# An antibody Fv against a phage gp6-like head-tail connector protein

The binder covered a largely helical surface on a phage gp6-like head-tail connector protein from Pseudomonadota. One part, formed by helices and loops near the N-terminus, was polar, with an arginine among several acidic side chains. Beside it lay a more hydrophobic helical face of alanine, leucine and methionine.

Target: MTVIDIDVAMQHLRAECEDKSYVTLVLEAAEDNAMQFLNRFFYADTDSMAAAVLDGSAGGAPMLINPSVRAACLLIAGMLYNSREDAVTGTTVSELPQGSRSLLMPYRVGLGV

Starting Fv: VH: QVQLVQSGAEVKKPGSSVKVSCKASGGTFSTANISWVRQAPGQGLEYLGWIIVMFGSTKYNEKFKGRVTITADKSTSTAYMELSSLRSEDTAVYYCARDTDLLNDADPLAYWGQGTMVTVSS VL: DVVMTQSPLSLPVTLGQPASISCRSSQSLVSDNGNNFLYWFQQRPGQSPRRLIYKASNRASGVPDRFSGSGSGTDFTLKISRVEAEDVGVYYCMQSTRDLFTFGQGTKLEIK

All structures and binding changes were computed predictions, not measurements. Numbering runs sequentially along each chain. Binder residues are marked heavy or light, and all others belong to the target. Each mutant was built from and compared with the current lead, initially the starting Fv.

## Around target Gln11, His12 and Arg14

Heavy A106Y, in CDR-H3, greatly improved predicted binding. The alanine had only grazed Gln11 and His12, whereas the tyrosine rested against Gln11. Nearby, heavy framework residue Tyr47 gained a hydrogen bond to Arg14, and heavy Asn33 stopped lying against that arginine. The benefit may have come from the closer fit or from these adjustments around it. This mutant became the current lead.

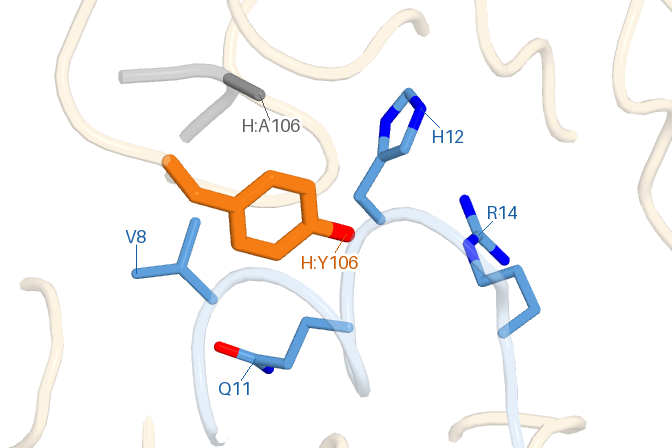
Heavy A106Y with target Val8, Gln11, His12 and Arg14, showing the old side chain in gray, the new one in orange and target residues in blue. These views use one predicted model apiece and draw its polar contacts as dashes; some don't hold up in repeat predictions, and the text doesn't count them.

Heavy N33D, in CDR-H1, was expected to be a much weaker binder and was dropped. The asparagine had hydrogen-bonded to the His12 backbone. Aspartate instead formed a salt bridge with Arg14, while heavy Asp99 lost its own bridge to that residue. The new carboxylate probably competed for an arginine that already had a partner, and hydrogen bonds gained elsewhere did not compensate.

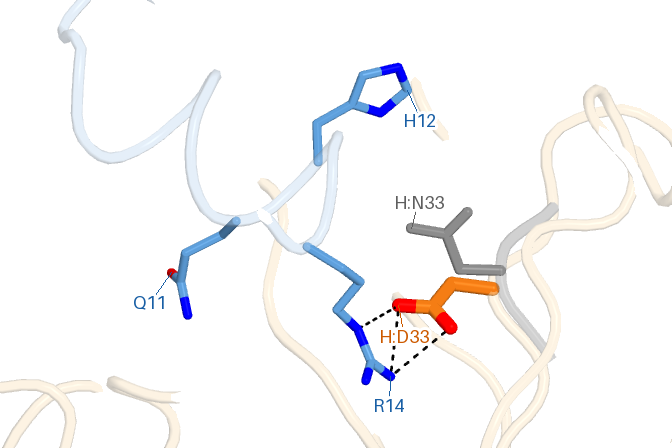
Heavy N33D with target Gln11, His12 and Arg14.

Predicted binding was reduced by heavy T31N/light F101Y, and neither substitution was kept. In CDR-H1, the threonine had lain against Leu75, which the more polar asparagine scarcely reached. In CDR-L3, tyrosine preserved the phenylalanine's contact with Arg14 and added a hydrogen bond. Poorer coverage of Leu75 was a plausible cause, but the substitutions were not tested separately.

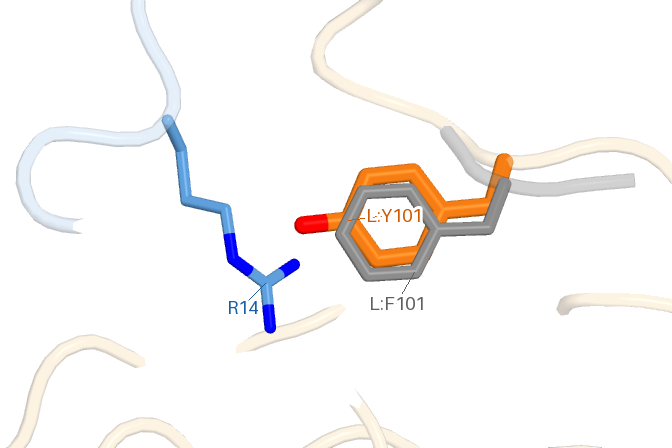
Light F101Y beside target Arg14.

## The helical face and its borders

Heavy L102M, in CDR-H3, reduced predicted binding and was set aside. Leucine had nestled among His12, Ala71, Leu74 and Leu75, while methionine retained only His12 and Leu75. A branched side chain apparently filled this mostly nonpolar patch better than a flexible, linear one.

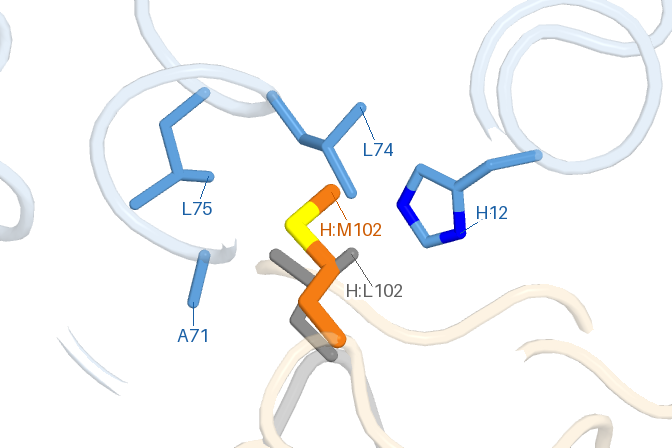
Heavy L102M with target His12, Ala71, Leu74 and Leu75.

With heavy L103D/light R98Q, predicted binding was sharply reduced, so the current lead stood. Heavy Leu103 in CDR-H3 had contacted Pro67 and made a backbone hydrogen bond to Arg70. Light Arg98 in CDR-L3 had formed salt bridges with Glu16 and Glu18. The mutant could not be placed reliably on the target, leaving its contacts unknown. Losing a nonpolar side chain and losing a complementary charge could both have contributed.

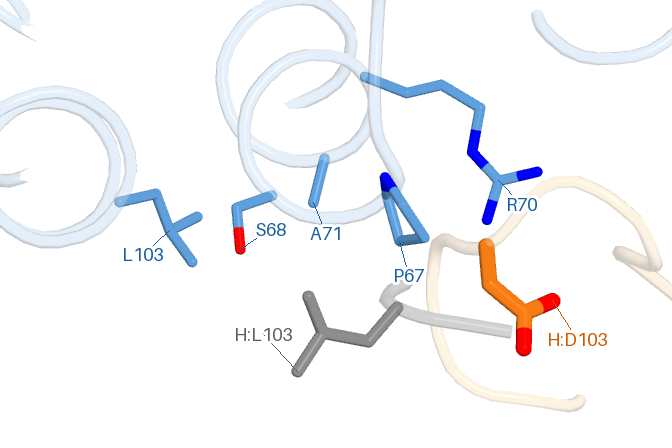
Heavy L103D, with the mutant overlaid on the earlier design's pose, near target Pro67, Ser68, Arg70, Ala71 and Leu103.

The CDR-H2 mutant heavy W50Q/F55S was also expected to be a far weaker binder and was not retained. The tryptophan had lain against Arg14, and the phenylalanine had covered Gly78, Met79 and Asn82. No dependable binding arrangement emerged for the mutant. Smaller polar side chains presumably could not replace these broad aromatic surfaces, although the share due to each was unresolved.

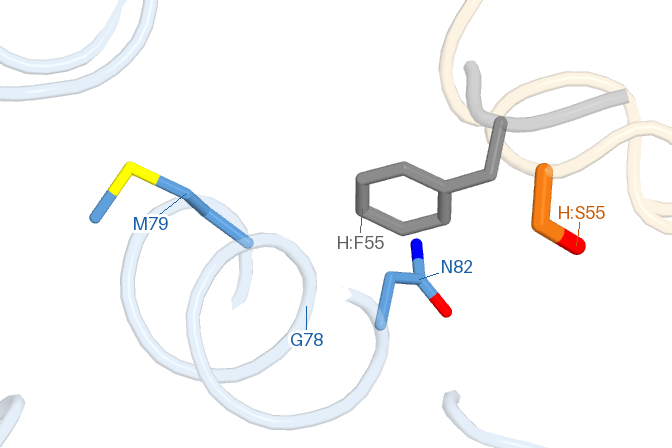
Heavy F55S with target Gly78, Met79 and Asn82.

## The Glu16 loop and the Arg70 edge

Heavy S57R/light D99Y improved predicted binding and became the current lead. In CDR-H2, the serine had made no consistent contact, whereas the longer arginine hydrogen-bonded to the Leu13 backbone. In CDR-L3, the aspartate had sat close to the similarly charged Glu16. Tyrosine lay along Gln11, Arg14, Ala15 and Glu16, with a hydrogen bond to Gln11 and a backbone hydrogen bond to Glu16. Heavy Lys59 also gained a salt bridge to Glu16. Relief of charge repulsion may have helped, but neither substitution could be credited alone.

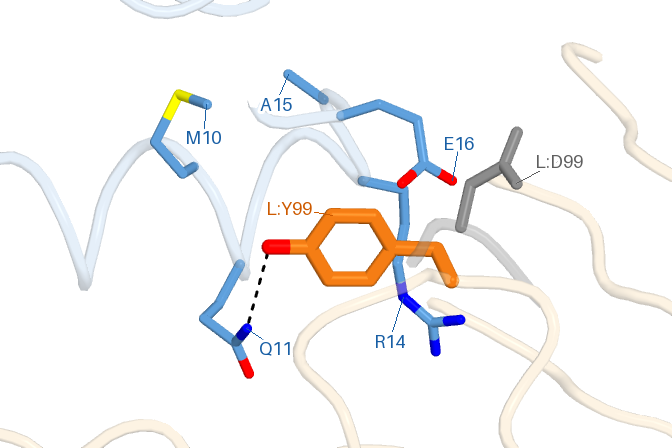
Light D99Y with target Met10, Gln11, Arg14, Ala15 and Glu16.

On its own, heavy L103D reduced predicted binding and was discarded. In the current lead, the leucine only skirted target Pro67, Ser68, Arg70, Ala71 and Leu103. Aspartate brushed Arg70 without forming a salt bridge. Among other shifts, heavy Leu102 lost its contact with Leu75, and hydrogen bonds to Arg14 and Asp5 disappeared. An unpaired charge seemed poorly suited to this partly nonpolar edge.

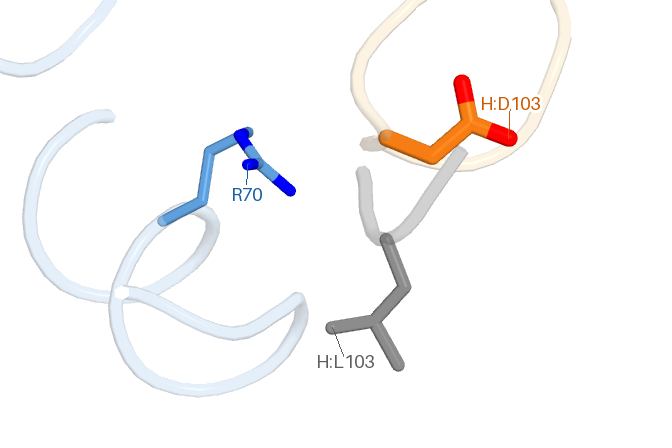
Heavy L103D near target Arg70, with the previous binder overlaid on the new pose.

Light Y39D/R98N was expected to be a weaker binder, leaving the current lead in place. The CDR-L1 tyrosine had made only marginal contact with Gln11, while the CDR-L3 arginine had paired with Glu16 and Glu18. Neither replacement engaged the target consistently, and hydrogen bonds from light Ser96 to Gln11 and heavy Tyr47 to Arg14 were lost. The missing salt bridges offered a likely explanation, though light Arg98 was never changed alone.

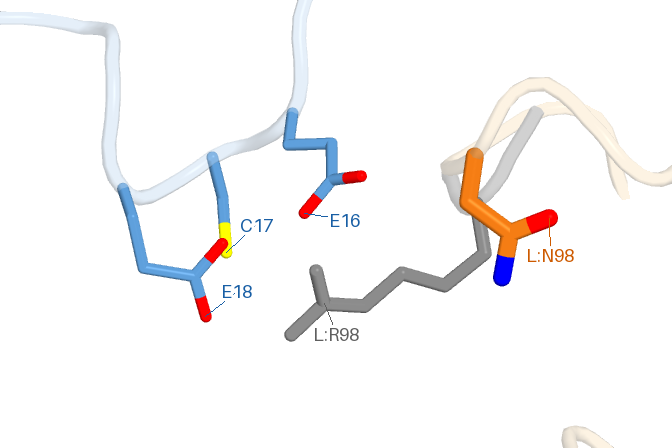
Light R98N with target Glu16, Cys17 and Glu18.

## The polar stretch from Asp7 to Glu16 and the CDR-H3 rim

Heavy Y106S left predicted binding essentially unchanged, and tyrosine was retained. Serine exchanged the ring's contact with Gln11 for a backbone hydrogen bond. Neighbouring heavy Asp105 picked up contacts with Val8 and Gln11 and a salt bridge to Arg70, while other interactions with Gln11 and His12 lapsed. These changes may have balanced out, suggesting that the ring was not essential in this background.

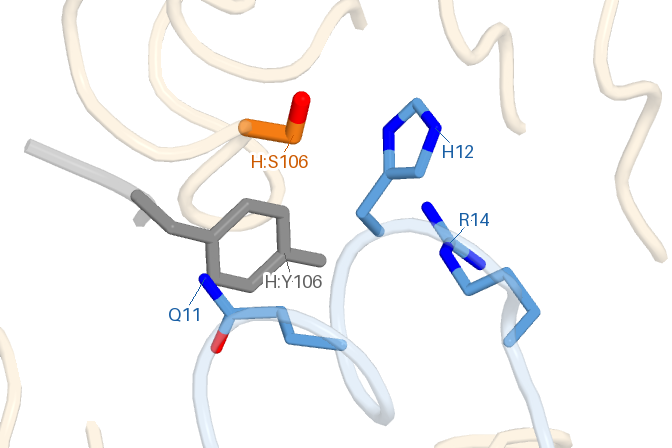
Heavy Y106S with target Gln11, His12 and Arg14.

Predicted binding was greatly reduced by light F37R, in CDR-L1, which was not carried forward. Phenylalanine had rested against Asp7 and Gln11. Arginine formed a salt bridge with Asp7 but gave up the Gln11 contact. Light Asn35 also lost its hydrogen bond to Asp5, light Ser96 its backbone hydrogen bond to Gln11, and heavy Leu102 its contact with His12. Despite other gains in CDR-H3, the long, charged side chain appeared to unsettle the surrounding fit.

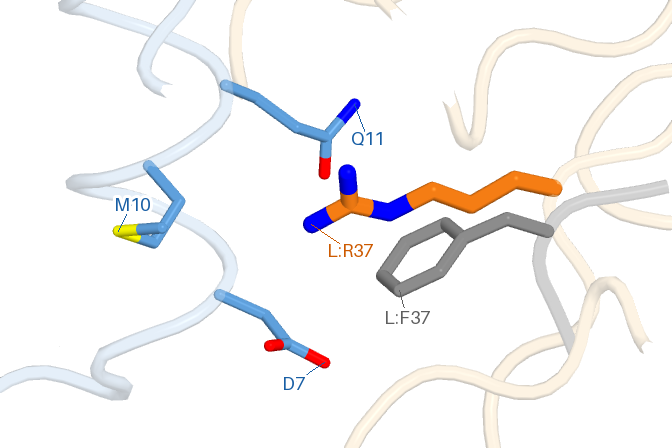
Light F37R with target Asp7, Met10 and Gln11.

Heavy L103T made no appreciable difference to predicted binding, so leucine stayed. Like leucine, threonine only skimmed target Pro67, Arg70, Ala71 and Leu103. Set beside the aspartate result, this suggested that the position tolerated a smaller neutral residue more readily than a negative charge.

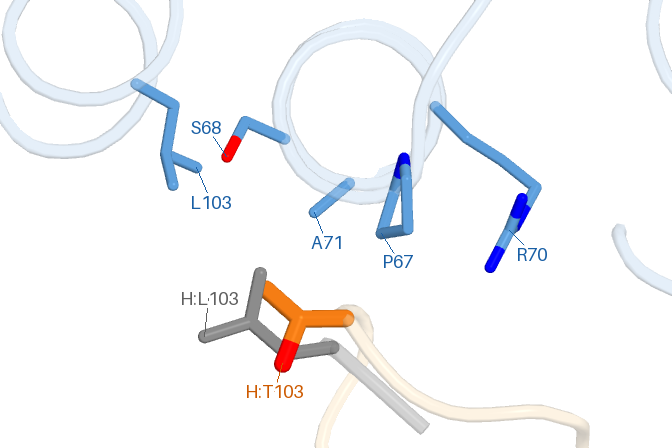
Heavy L103T with target Pro67, Ser68, Arg70, Ala71 and Leu103.

Light Y99S was expected to be a stronger binder and became the current lead. Serine gave up the tyrosine's contacts with Gln11 and Ala15, but stayed against Arg14, kept the backbone hydrogen bond to Glu16 and added a side-chain hydrogen bond to that glutamate. Heavy Ser35 gained a hydrogen bond to Arg14, and light Arg98 settled against Glu16. A small hydroxyl-bearing residue may have let CDR-L3 fit this target loop more closely.

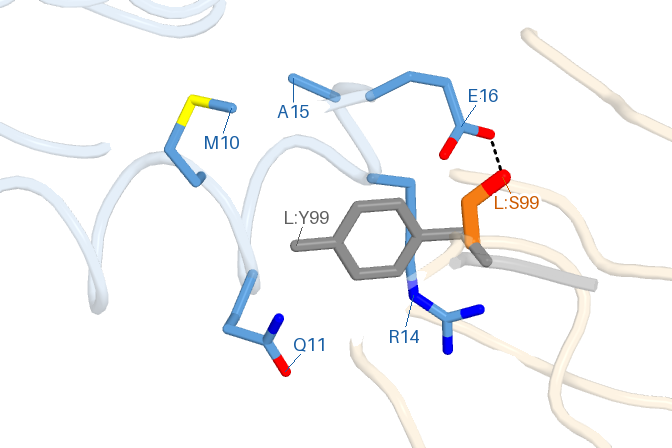
Light Y99S with target Met10, Gln11, Arg14, Ala15 and Glu16.

With light F37I, predicted binding was about the same, and phenylalanine was kept. Isoleucine made only glancing contact with Asp7 and Gln11, where the ring had fitted closely. Other light-chain contacts with those residues were lost, while new ones formed with Lys20 and Arg14. Given the arginine result, nonpolar character seemed to matter more here than aromaticity.

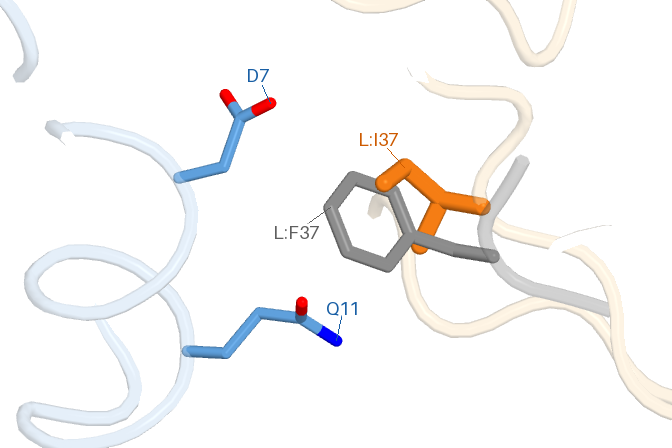
Light F37I with target Asp7 and Gln11.

## The interface as a whole

The best design carried heavy S57R/A106Y and light D99S relative to the starting Fv. Its predicted binding was greatly improved, and its interface was modelled with confidence.

Best design: VH: QVQLVQSGAEVKKPGSSVKVSCKASGGTFSTANISWVRQAPGQGLEYLGWIIVMFGRTKYNEKFKGRVTITADKSTSTAYMELSSLRSEDTAVYYCARDTDLLNDYDPLAYWGQGTMVTVSS VL: DVVMTQSPLSLPVTLGQPASISCRSSQSLVSDNGNNFLYWFQQRPGQSPRRLIYKASNRASGVPDRFSGSGSGTDFTLKISRVEAEDVGVYYCMQSTRSLFTFGQGTKLEIK

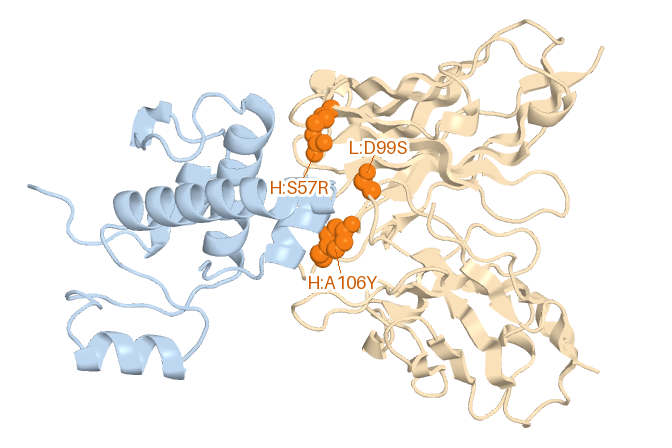
The whole final complex, with the target in pale blue, the binder in pale orange and side chains that differ from the start as orange spheres.

The predictions favored a binder that surrounded target Arg14. Heavy Asp99 supplied the salt bridge, heavy Ser35 and Tyr47 supplied hydrogen bonds, and heavy Trp50, heavy Ile52 and light Phe101 provided nonpolar surfaces. On the helical face, the favored arrangement placed a branched leucine at heavy 102, heavy Thr31 and Met54 against Leu75, and an aromatic ring at heavy 55. Support for heavy Thr31, Trp50 and Phe55 came from paired substitutions.

Near Glu16 and Glu18, the preferred design combined a small hydrogen-bonding residue at light 99 with positive charges at light 98 and heavy 59, while heavy Arg57 reached the Leu13 backbone. Beside Gln11, tyrosine outperformed alanine at heavy 106, and serine later matched it. Light 37 accepted either phenylalanine or isoleucine, and heavy 103 either leucine or threonine.

The predictions argued against aspartate at heavy 33 or 103, methionine at heavy 102, arginine at light 37, and removing both CDR-H2 aromatic residues. A new salt bridge was not favored when it came at the expense of established contacts.